Interviewer: Let's begin with the two sequences. The target is a nitroreductase from Clostridium, possibly just one domain of it.
Target: MNETLKNIRNRRSTRAFLPEQLNDTDVQDIIEAGIYSPSATNNQPWHFTVIQRKDIIDRLNDAFKNIASKSENEYIRRFADNEKFHVFYNAPTVVLVSGDKNNEAASVDCAAATENMCIAAESLEIGGCWIGLIAHLLNSEEGAEWVKELEIPEGFRQIHALCLGYKKIQVTNAPKRKENTVNYIK
The starting binder is a minibinder of 66 residues.
Starting binder: NMTEEEMVEILAKVYSKENIKEVLRQLEDGIDSKEYEEALKEIDKLSKKEALQLLIKYNPGFKDDQ

Structure prediction before any mutation:
Amino acid sequence: MNETLKNIRNRRSTRAFLPEQLNDTDVQDIIEAGIYSPSATNNQPWHFTVIQRKDIIDRLNDAFKNIASKSENEYIRRFADNEKFHVFYNAPTVVLVSGDKNNEAASVDCAAATENMCIAAESLEIGGCWIGLIAHLLNSEEGAEWVKELEIPEGFRQIHALCLGYKKIQVTNAPKRKENTVNYIK
Amino acid sequence: NMTEEEMVEILAKVYSKENIKEVLRQLEDGIDSKEYEEALKEIDKLSKKEALQLLIKYNPGFKDDQ
């Protein structure tokens, strides 16, 4: 099995990261993998905001937990009740993925880009985890000030985040794959 | 809205006990709970169902991160 197939099979969500920052070359390679993703009519409807400042990452987590504490959803409130919970699992690098709000394919294209970045990260022995929860903050009224501070361009909506960092704990076993998800027409 | 029991039953069909233990160990640094800490000290004694219940109780968003 070639290295690409190995990395696809081995990739897992990493939820425990070492505090050490990723080197610049590896981050650049991961982002480039996202940029080289296919997109509908080659519109490339994504914007990537790479955050490597711990103070900003922690402030984003605090802002998310403040929103979560006010949620009508009991499960969302539980995140705020857990003082040690961090929405980015304390990852040293967070990539916010934004999509052109006027492009109907943007969320699909951004998902493809994010998965390319996950595979590239795995090939560099870097852990990754998709974070959907942060969109609740960034697309809220309160989020408008964050979008401005993070210099996310106008005309984009926030899709999700990708956490990146060296793996503190290796996750070695894949969950069971569903049966009967493939048929052949020969 | 799915109950916690229903989530446990669905996840149990996909996750092995070893999968769940790996995730529980990953989450430890982000959970401030004596119950959780004590459960991890004897993690091998947990049944698969007990491990899933612990996971869902302390990381309700887990089902969305797969």
């Amino acid at each position: 099995m070639n290295e690409t197939l190995k990395n696809i099979r081995n990739r897992r969500s990493t939820r425990a990261f070492l505090p050490e920052q990723l080197n610049d070359t590896d981050v650049q390679d991961i982002i480039e993998a996202g940029i080289y993703s296919p997109s509908a009519t080659n519109n490339q409807p994504w914007h990537f905001t790479v955050i490597q400042r711990k103070d900003i990452i922690d402030r984003l987590n605090d802002a998310f937990k403040n929103i979560a504490s006010k949620s009508e959803n009991e499960y969302i409130r539980r995140f705020a009740d857990n003082e040690k919970f961090h929405v980015f699992y304390n990852a040293p690098t967070v990539v916010l993925v934004s999509g052109d709000k006027n492009n109907e394919a943007a969320s699909v294209d951004c998902a493809a880009a994010t998965e390319n970045m996950c595979i590239a990260a795995e090939s560099l022995e870097i852990g990754g985890c998709w974070i959907g929860l942060i969109a609740h903050l960034l697309n809220s009224e309160e989020g408008a000030e964050w979008v401005k501070e993070l210099e996310i361009p106008e005309g984009f909506r926030q899709i999700h985040a990708l956490c990146l960092g060296y793996k503190k704990i290796q996750v070695t076993n894949a969950p069971k794959r569903k049966e009967n998800t493939v048929n052949y027409i020969k | 809205n799915m109950t916690e029991e229903e989530m446990v039953e669905i996840l149990a069909k996909v996750y092995s006990k070893e999968n769940i233990k790996e995730v529980l160990r990953q989450l430890e640094d982000g959970i401030d709970s004596k119950e959780y800490e004590e459960a991890l000290k004897e993690i091998d004694k947990l049944s698969k169902k007990e491990a899933l219940q612990l996971l869902i109780k302390y990381n309700p968003g887990f089902k969305d991160d797969q």
Which part of the target is in play?

Designer: A surface built from several separate stretches. One is the target's loop S13 to A16. Next come Y75, R78 and F79 on a helix, then the loop from N82 to N90. The strand residues C129 to I131 lie beside H160, and the tail from K168 to K178 completes the site. It mixes positive charge (R15, R78, K84, K168) with aromatic rings (Y75, F85, Y89, W130).

Interviewer: How is each substitution judged?

Designer: Each effect comes from comparing the interface scores that a structure prediction model gives. Structures and outcomes alike are computed, not measured, so real binding remains unknown. Each variant is compared with the reference, the best design so far, and replaces it only if it scores better.

Interviewer: The first variant is I56V, on the binder's helix 4. It trims one carbon from a greasy side chain. What happens?

Designer: It scores level with the reference, which stays as it is. The model finds no dependable placement for the binder with either I56 or V56, so there are no contacts to compare and nothing to explain the result.

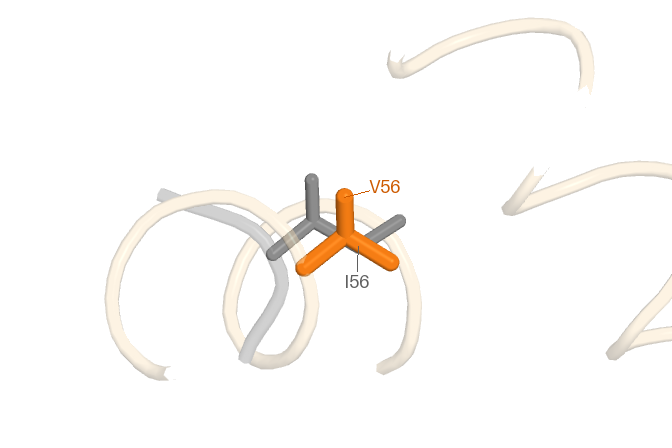
I56V in close-up, with the old side chain in gray and the new one in orange; no target residue (blue) is close enough to be drawn. In every panel, a dashed line is a polar contact in that particular model; only those that persist from model to model count as bonds in the text.

Interviewer: Next is G30M, in a binder loop. Glycine has no side chain, and methionine has a long, flexible, nonpolar one. How does it fare?

Designer: It is predicted to strengthen binding by a large margin, and M30 joins the reference. G30 had no settled contacts. M30 rests against the target's K84, F85, H86 and Y89, while its backbone hydrogen-bonds to N82. The likely reason is that the new side chain supplies a nonpolar surface that glycine lacks.

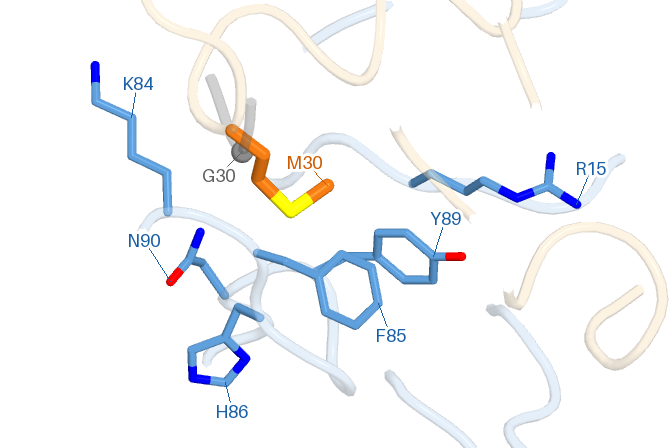
G30M beside the target's R15, K84, F85, H86, Y89 and N90.

Interviewer: D65E now, in the loop near the binder's C-terminus. The charge stays and the side chain grows by one carbon. Does that matter?

Designer: Hardly at all: the variant is about even with the reference, which keeps D65. Both acids form a salt bridge with the target's R15 and a hydrogen bond to Y89. E65 adds backbone hydrogen bonds to S13 and R15 and touches I131 instead of C129. Elsewhere, P60 loses its backbone hydrogen bond to Y75, and D64 loses contact with L133. Gains and losses may roughly cancel.

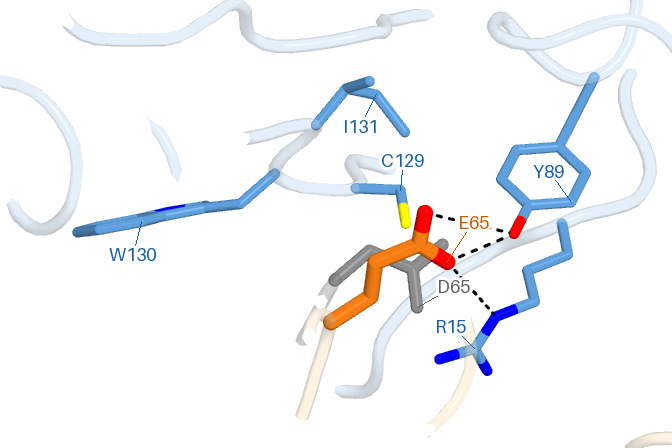
D65E beside the target's R15, Y89, C129, W130 and I131.

Interviewer: E22A is on helix 2 of the binder, facing the target's tail. It swaps a charged side chain for a small one. What is the result?

Designer: The variant falls far behind in the prediction, so E22 stays. In the reference, E22's side chain hydrogen-bonds to T172 and N173 and rests against N173. A22 touches only V171. Alanine has no polar group to replace those hydrogen bonds, which probably explains much of the drop. V14 also loses K176, and N19 loses P175.

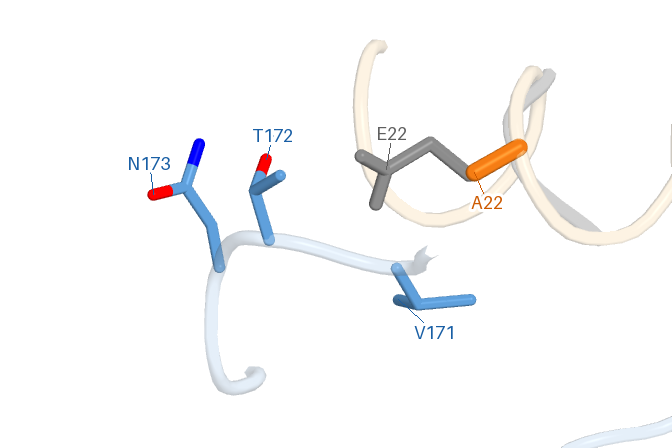
E22A beside the target's V171, T172 and N173.

Interviewer: One turn earlier on the same helix, N19W replaces a small polar side chain with a large aromatic one. Better or worse?

Designer: Worse, with predicted binding plainly weaker, and N19 is kept. The side chain of N19 hydrogen-bonds to the backbone of the target's N173 and touches P175. W19 still meets P175 and now N173 as well, but that hydrogen bond is gone. Extra surface apparently doesn't make up for it. Contacts from V14 to K176, L27 to Y89 and F62 to R15 disappear too.

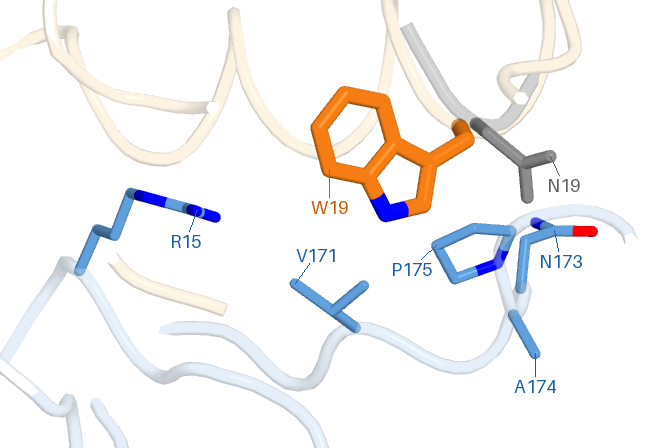
N19W beside the target's R15, V171, N173, A174 and P175.

Interviewer: The next variant is a pair, E4L+P60R. E4 is on helix 1 and P60 on helix 5. One substitution removes a charge and the other adds one. How do they do together?

Designer: They score below the reference, which remains unchanged. E4 had a salt bridge with the target's R78, whereas L4 only grazes Y75. P60 loses its backbone hydrogen bond to Y75 and its contact with R78, though R60 touches Y75 and F79. Both changes make the binder less negative near R78, which may be unfavorable. The pair can't say which substitution costs more.

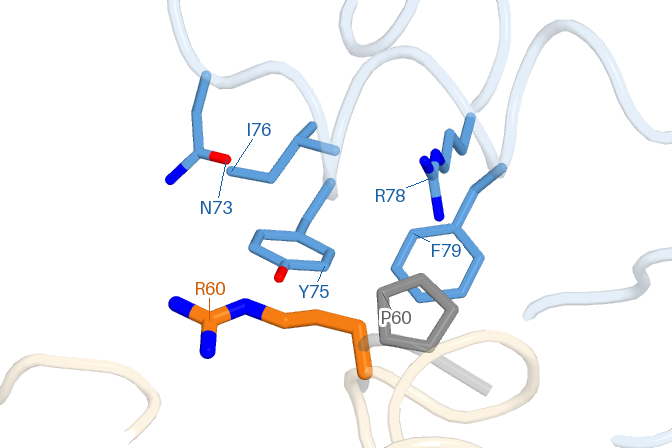
P60R, from the variant E4L+P60R, beside the target's N73, Y75, I76, R78 and F79.

Interviewer: E4 changes again in E4A+Y15F. The second substitution, in a loop, removes only a hydroxyl. What does the prediction say?

Designer: Binding is predicted to weaken, and neither substitution is kept. A4 touches Y75 but can't form the salt bridge that E4 makes with R78. F15 keeps Y15's contact with P175. The visible loss is therefore at position 4, though the pairing leaves the blame unproven. P60's backbone hydrogen bond to Y75 and K63's contact with Y75 also vanish.

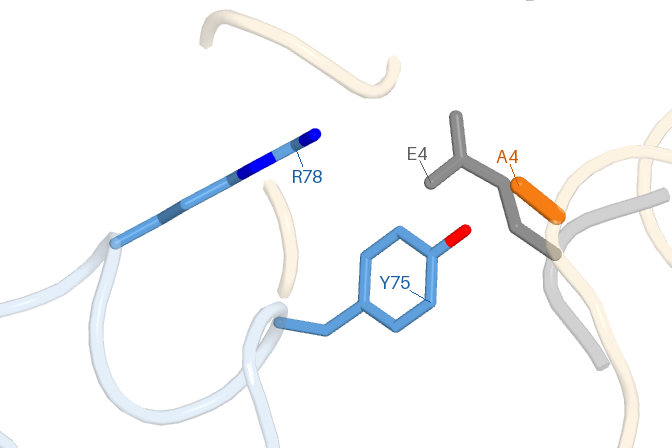
E4A, from the variant E4A+Y15F, beside the target's Y75 and R78.

Interviewer: V14I+M30Y comes next. On helix 1, V14 gains a carbon. In the loop, M30 becomes an aromatic residue with a hydroxyl. Does it move ahead?

Designer: No, it comes out behind, and the reference holds. I14 keeps its backbone pairing and contact with K176 but leaves K178. Y30 gains side-chain hydrogen bonds to the backbone of R15 and Y89, and keeps its own backbone bond to N82. Yet it gives up K84, F85 and H86. Tyrosine's rigid ring may follow this surface less well than flexible methionine, but V14I shares the result.

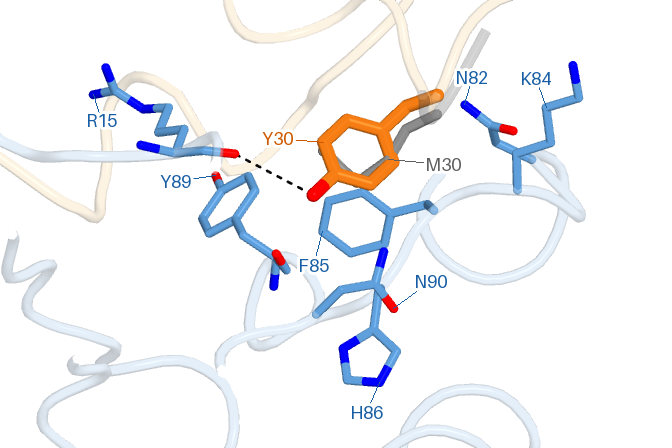
M30Y, from the variant V14I+M30Y, beside the target's R15, N82, K84, F85, H86, Y89 and N90.

Interviewer: In E4W+E22L, two acids on helices 1 and 2 become large nonpolar residues. Where does that land?

Designer: Far below the reference, so both acids stay. W4 holds no lasting contact with the target, and E4's salt bridge with R78 is lost. L22 merely brushes I169, Q170, V171 and T172, without E22's hydrogen bonds to T172 and N173. Leucine can't replace those polar contacts, which fits the earlier result for E22A. How much E4W adds is unclear.

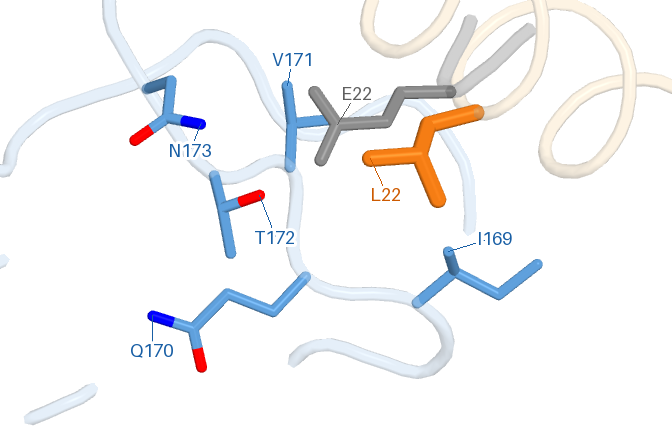
E22L, from the variant E4W+E22L, beside the target's I169, Q170, V171, T172 and N173.

Interviewer: M30E puts a negative charge in the loop, near the target's K84. Does opposite charge pay off there?

Designer: Not in this prediction, where the variant drops far behind the reference and M30 remains. The model no longer settles on a placement for the binder, so M30's contacts with K84, F85, H86 and Y89 have no counterpart. A charged end probably suits the nonpolar part of this contact poorly, even with a lysine nearby.

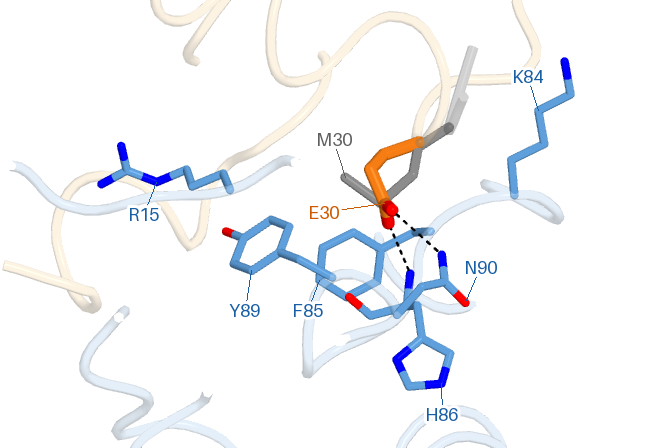
M30E beside the target's R15, K84, F85, H86, Y89 and N90.

Interviewer: Q26V, on helix 2, swaps a polar amide for a short branched nonpolar side chain. What follows?

Designer: Predicted binding is far weaker, and Q26 stays. Its side chain hydrogen-bonds to the backbone of the target's R15 and A16, and also touches I169 and V171. V26 still rests against R15, A16 and I169, but valine can't form those hydrogen bonds, a likely cause of the fall. V14 loses K176 and N19 loses P175 as well.

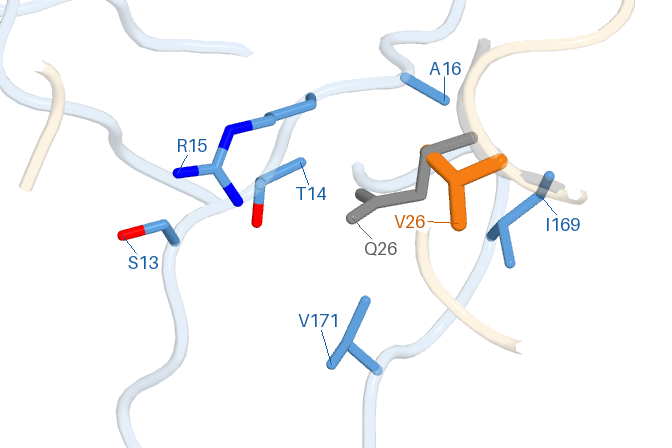
Q26V beside the target's S13, T14, R15, A16, I169 and V171.

Interviewer: In E22S+F62Y, position 22 gets a short polar side chain, and F62 on helix 5 gains a hydroxyl. Can serine stand in for glutamate?

Designer: The pair scores far below the reference, so there is no sign that it can. S22 only skims V171 and makes none of E22's hydrogen bonds to T172 and N173. It is polar but probably too short. Y62 has a fainter touch on R15 than F62 did, and E4 loses its salt bridge with R78. F62Y's own share can't be separated.

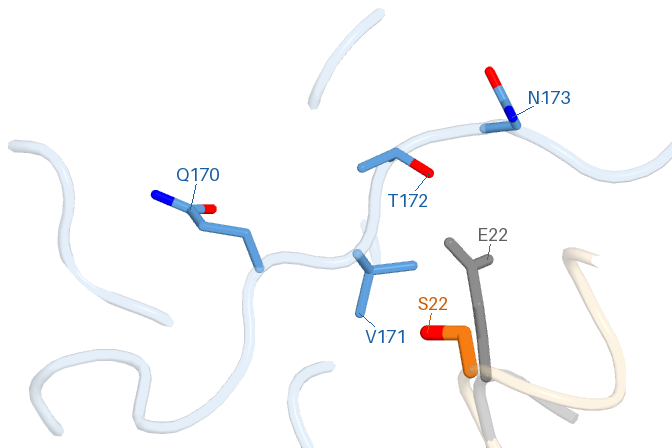
E22S, from the variant E22S+F62Y, beside the target's Q170, V171, T172 and N173.

Interviewer: D29E+Q66F changes two loop positions. One acid becomes a longer acid, and a polar residue at the very C-terminus becomes aromatic. The outcome?

Designer: This variant comes out ahead, and both substitutions enter the reference. E29 keeps D29's salt bridge with K168. F66 keeps the backbone hydrogen bond to S13, adds backbone pairing with W130, and rests against W130 and H160. An aromatic side chain suits those aromatic neighbors, so the new contacts point to Q66F. Still, the two substitutions were never separated.

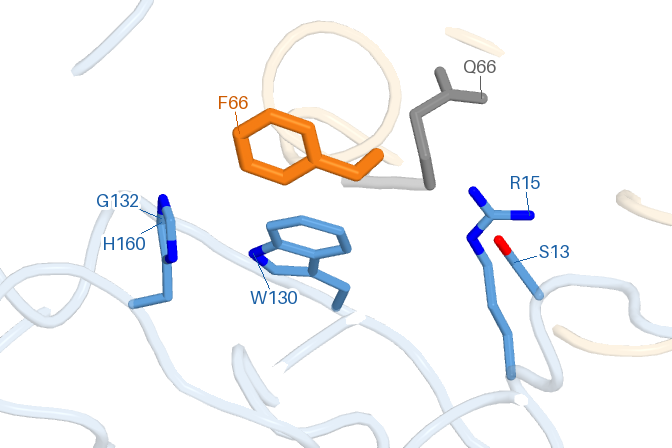
Q66F, from the variant D29E+Q66F, beside the target's S13, R15, W130, G132 and H160.

Interviewer: Q26M+D65I makes both a helix 2 position and a C-terminal loop position nonpolar. How does it compare with the new reference?

Designer: It is far behind, and the reference keeps Q26 and D65. The model has no reliable placement for this variant. What goes missing is Q26's hydrogen bonding to the backbone of R15 and A16, along with D65's salt bridge with R15 and hydrogen bond to Y89. Neither new side chain can form a salt bridge or replace that polar bonding, which probably hurts. The split between them is unknown.

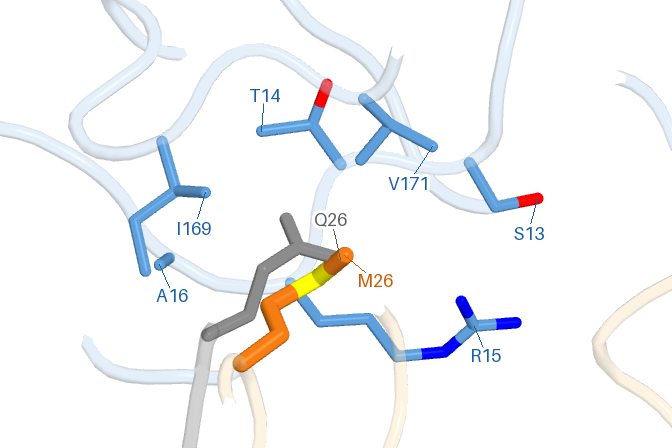
Q26M, from the variant Q26M+D65I, beside the target's S13, T14, R15, A16, I169 and V171.

Interviewer: D65E returns, now alongside E29 and F66. Does the changed background alter the answer?

Designer: It does: this time the variant scores above the reference, and E65 is carried forward. E65 keeps all of D65's contacts, namely the salt bridge with R15, the hydrogen bond to Y89 and the touch on C129. The differences lie nearby. V23 reaches R15, and D64 and F66 reach I131, while Q26 loses its bond to A16 and F66 its backbone bond to S13. Perhaps the longer acid lets its neighbors settle closer.

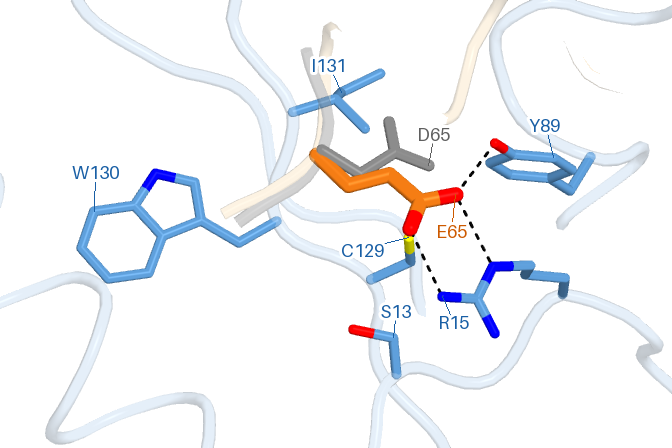
D65E, in the background with E29 and F66, beside the target's S13, R15, Y89, C129, W130 and I131.

Interviewer: K13E+K63R reverses a charge on helix 1 and exchanges one positive residue for another on helix 5. What happens?

Designer: The variant lands far below the reference, so both lysines stay. Their own contacts don't explain it: position 13 just grazes K176 before and after, and position 63 touches Y75 either way. The shifts are elsewhere. E22 loses N173, V23 loses R15, and Q26 loses V171 while regaining its bond to A16.

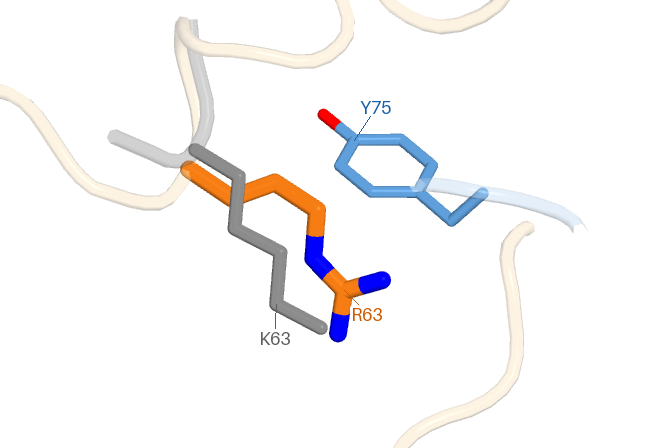
K63R, from the variant K13E+K63R, beside the target's Y75.

Interviewer: K13E+I56L repeats that charge reversal and reshapes a nonpolar side chain on helix 4. Does this pairing do any better?

Designer: It is still predicted to weaken binding, and the reference stands. L56 actually gains contact with Y75 and a backbone hydrogen bond to R78, where I56 only brushed R78. E13 still just grazes K176. Meanwhile V14 loses K176, V23 loses R15, and M30 loses its backbone bond to N82. Those losses may outweigh the local gain, but the pair doesn't show which substitution is responsible.

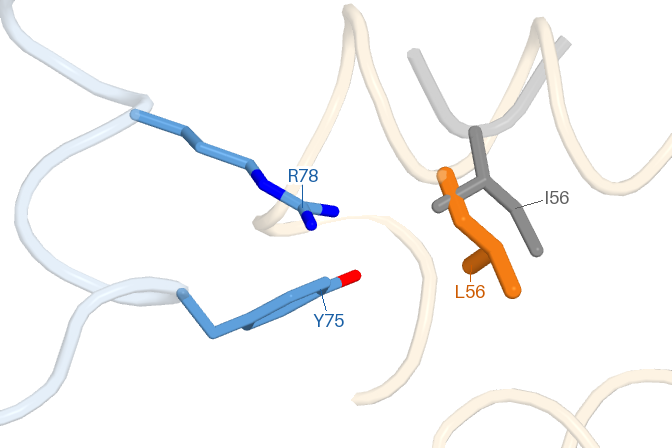
I56L, from the variant K13E+I56L, beside the target's Y75 and R78.

Interviewer: So which design ends up on top?

Designer: The reference that gained E65. It differs from the start by G30M, D29E, Q66F and D65E, and is predicted to bind far better than the start.
Final binder: NMTEEEMVEILAKVYSKENIKEVLRQLEEMIDSKEYEEALKEIDKLSKKEALQLLIKYNPGFKDEF

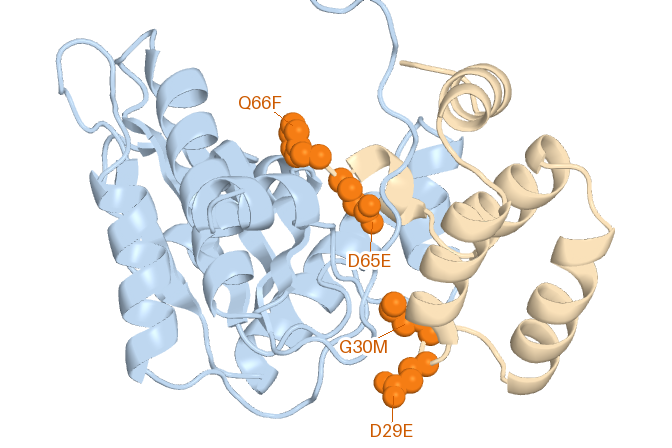
The whole final complex, with the target in pale blue, the binder in pale orange and the side chains that differ from the start as orange spheres.

Interviewer: What does this target want from a binder?

Designer: The predictions favor a flexible nonpolar side chain at position 30, against the target's K84, F85, H86 and Y89. Glycine and glutamate both do far worse there; tyrosine also trails, but only in a pair.

Helix 2 should stay polar where it meets the target's tail and R15. E22 needs both its length and its polar end for T172 and N173: alanine alone fails badly, and leucine and serine fail in pairs. Q26 needs its amide for the backbone of R15, and N19 does better than tryptophan beside N173 and P175.

Acids suit the positive residues. E65 pairs with R15, and its advantage over aspartate appears only with E29 and F66 in place. E29 pairs with K168, as aspartate did. E4 pairs with R78, and every variant that removes it scores lower, though always with a second substitution.

At position 66, an aromatic residue looks favorable beside W130 and H160, with the caveat that it arrived together with D29E. P60 is best left alone on present evidence, as is K13.

What to avoid is trading a polar side chain that already bonds to the target for nonpolar bulk, or putting a charge at position 30. A new contact isn't enough if it costs the contacts around it.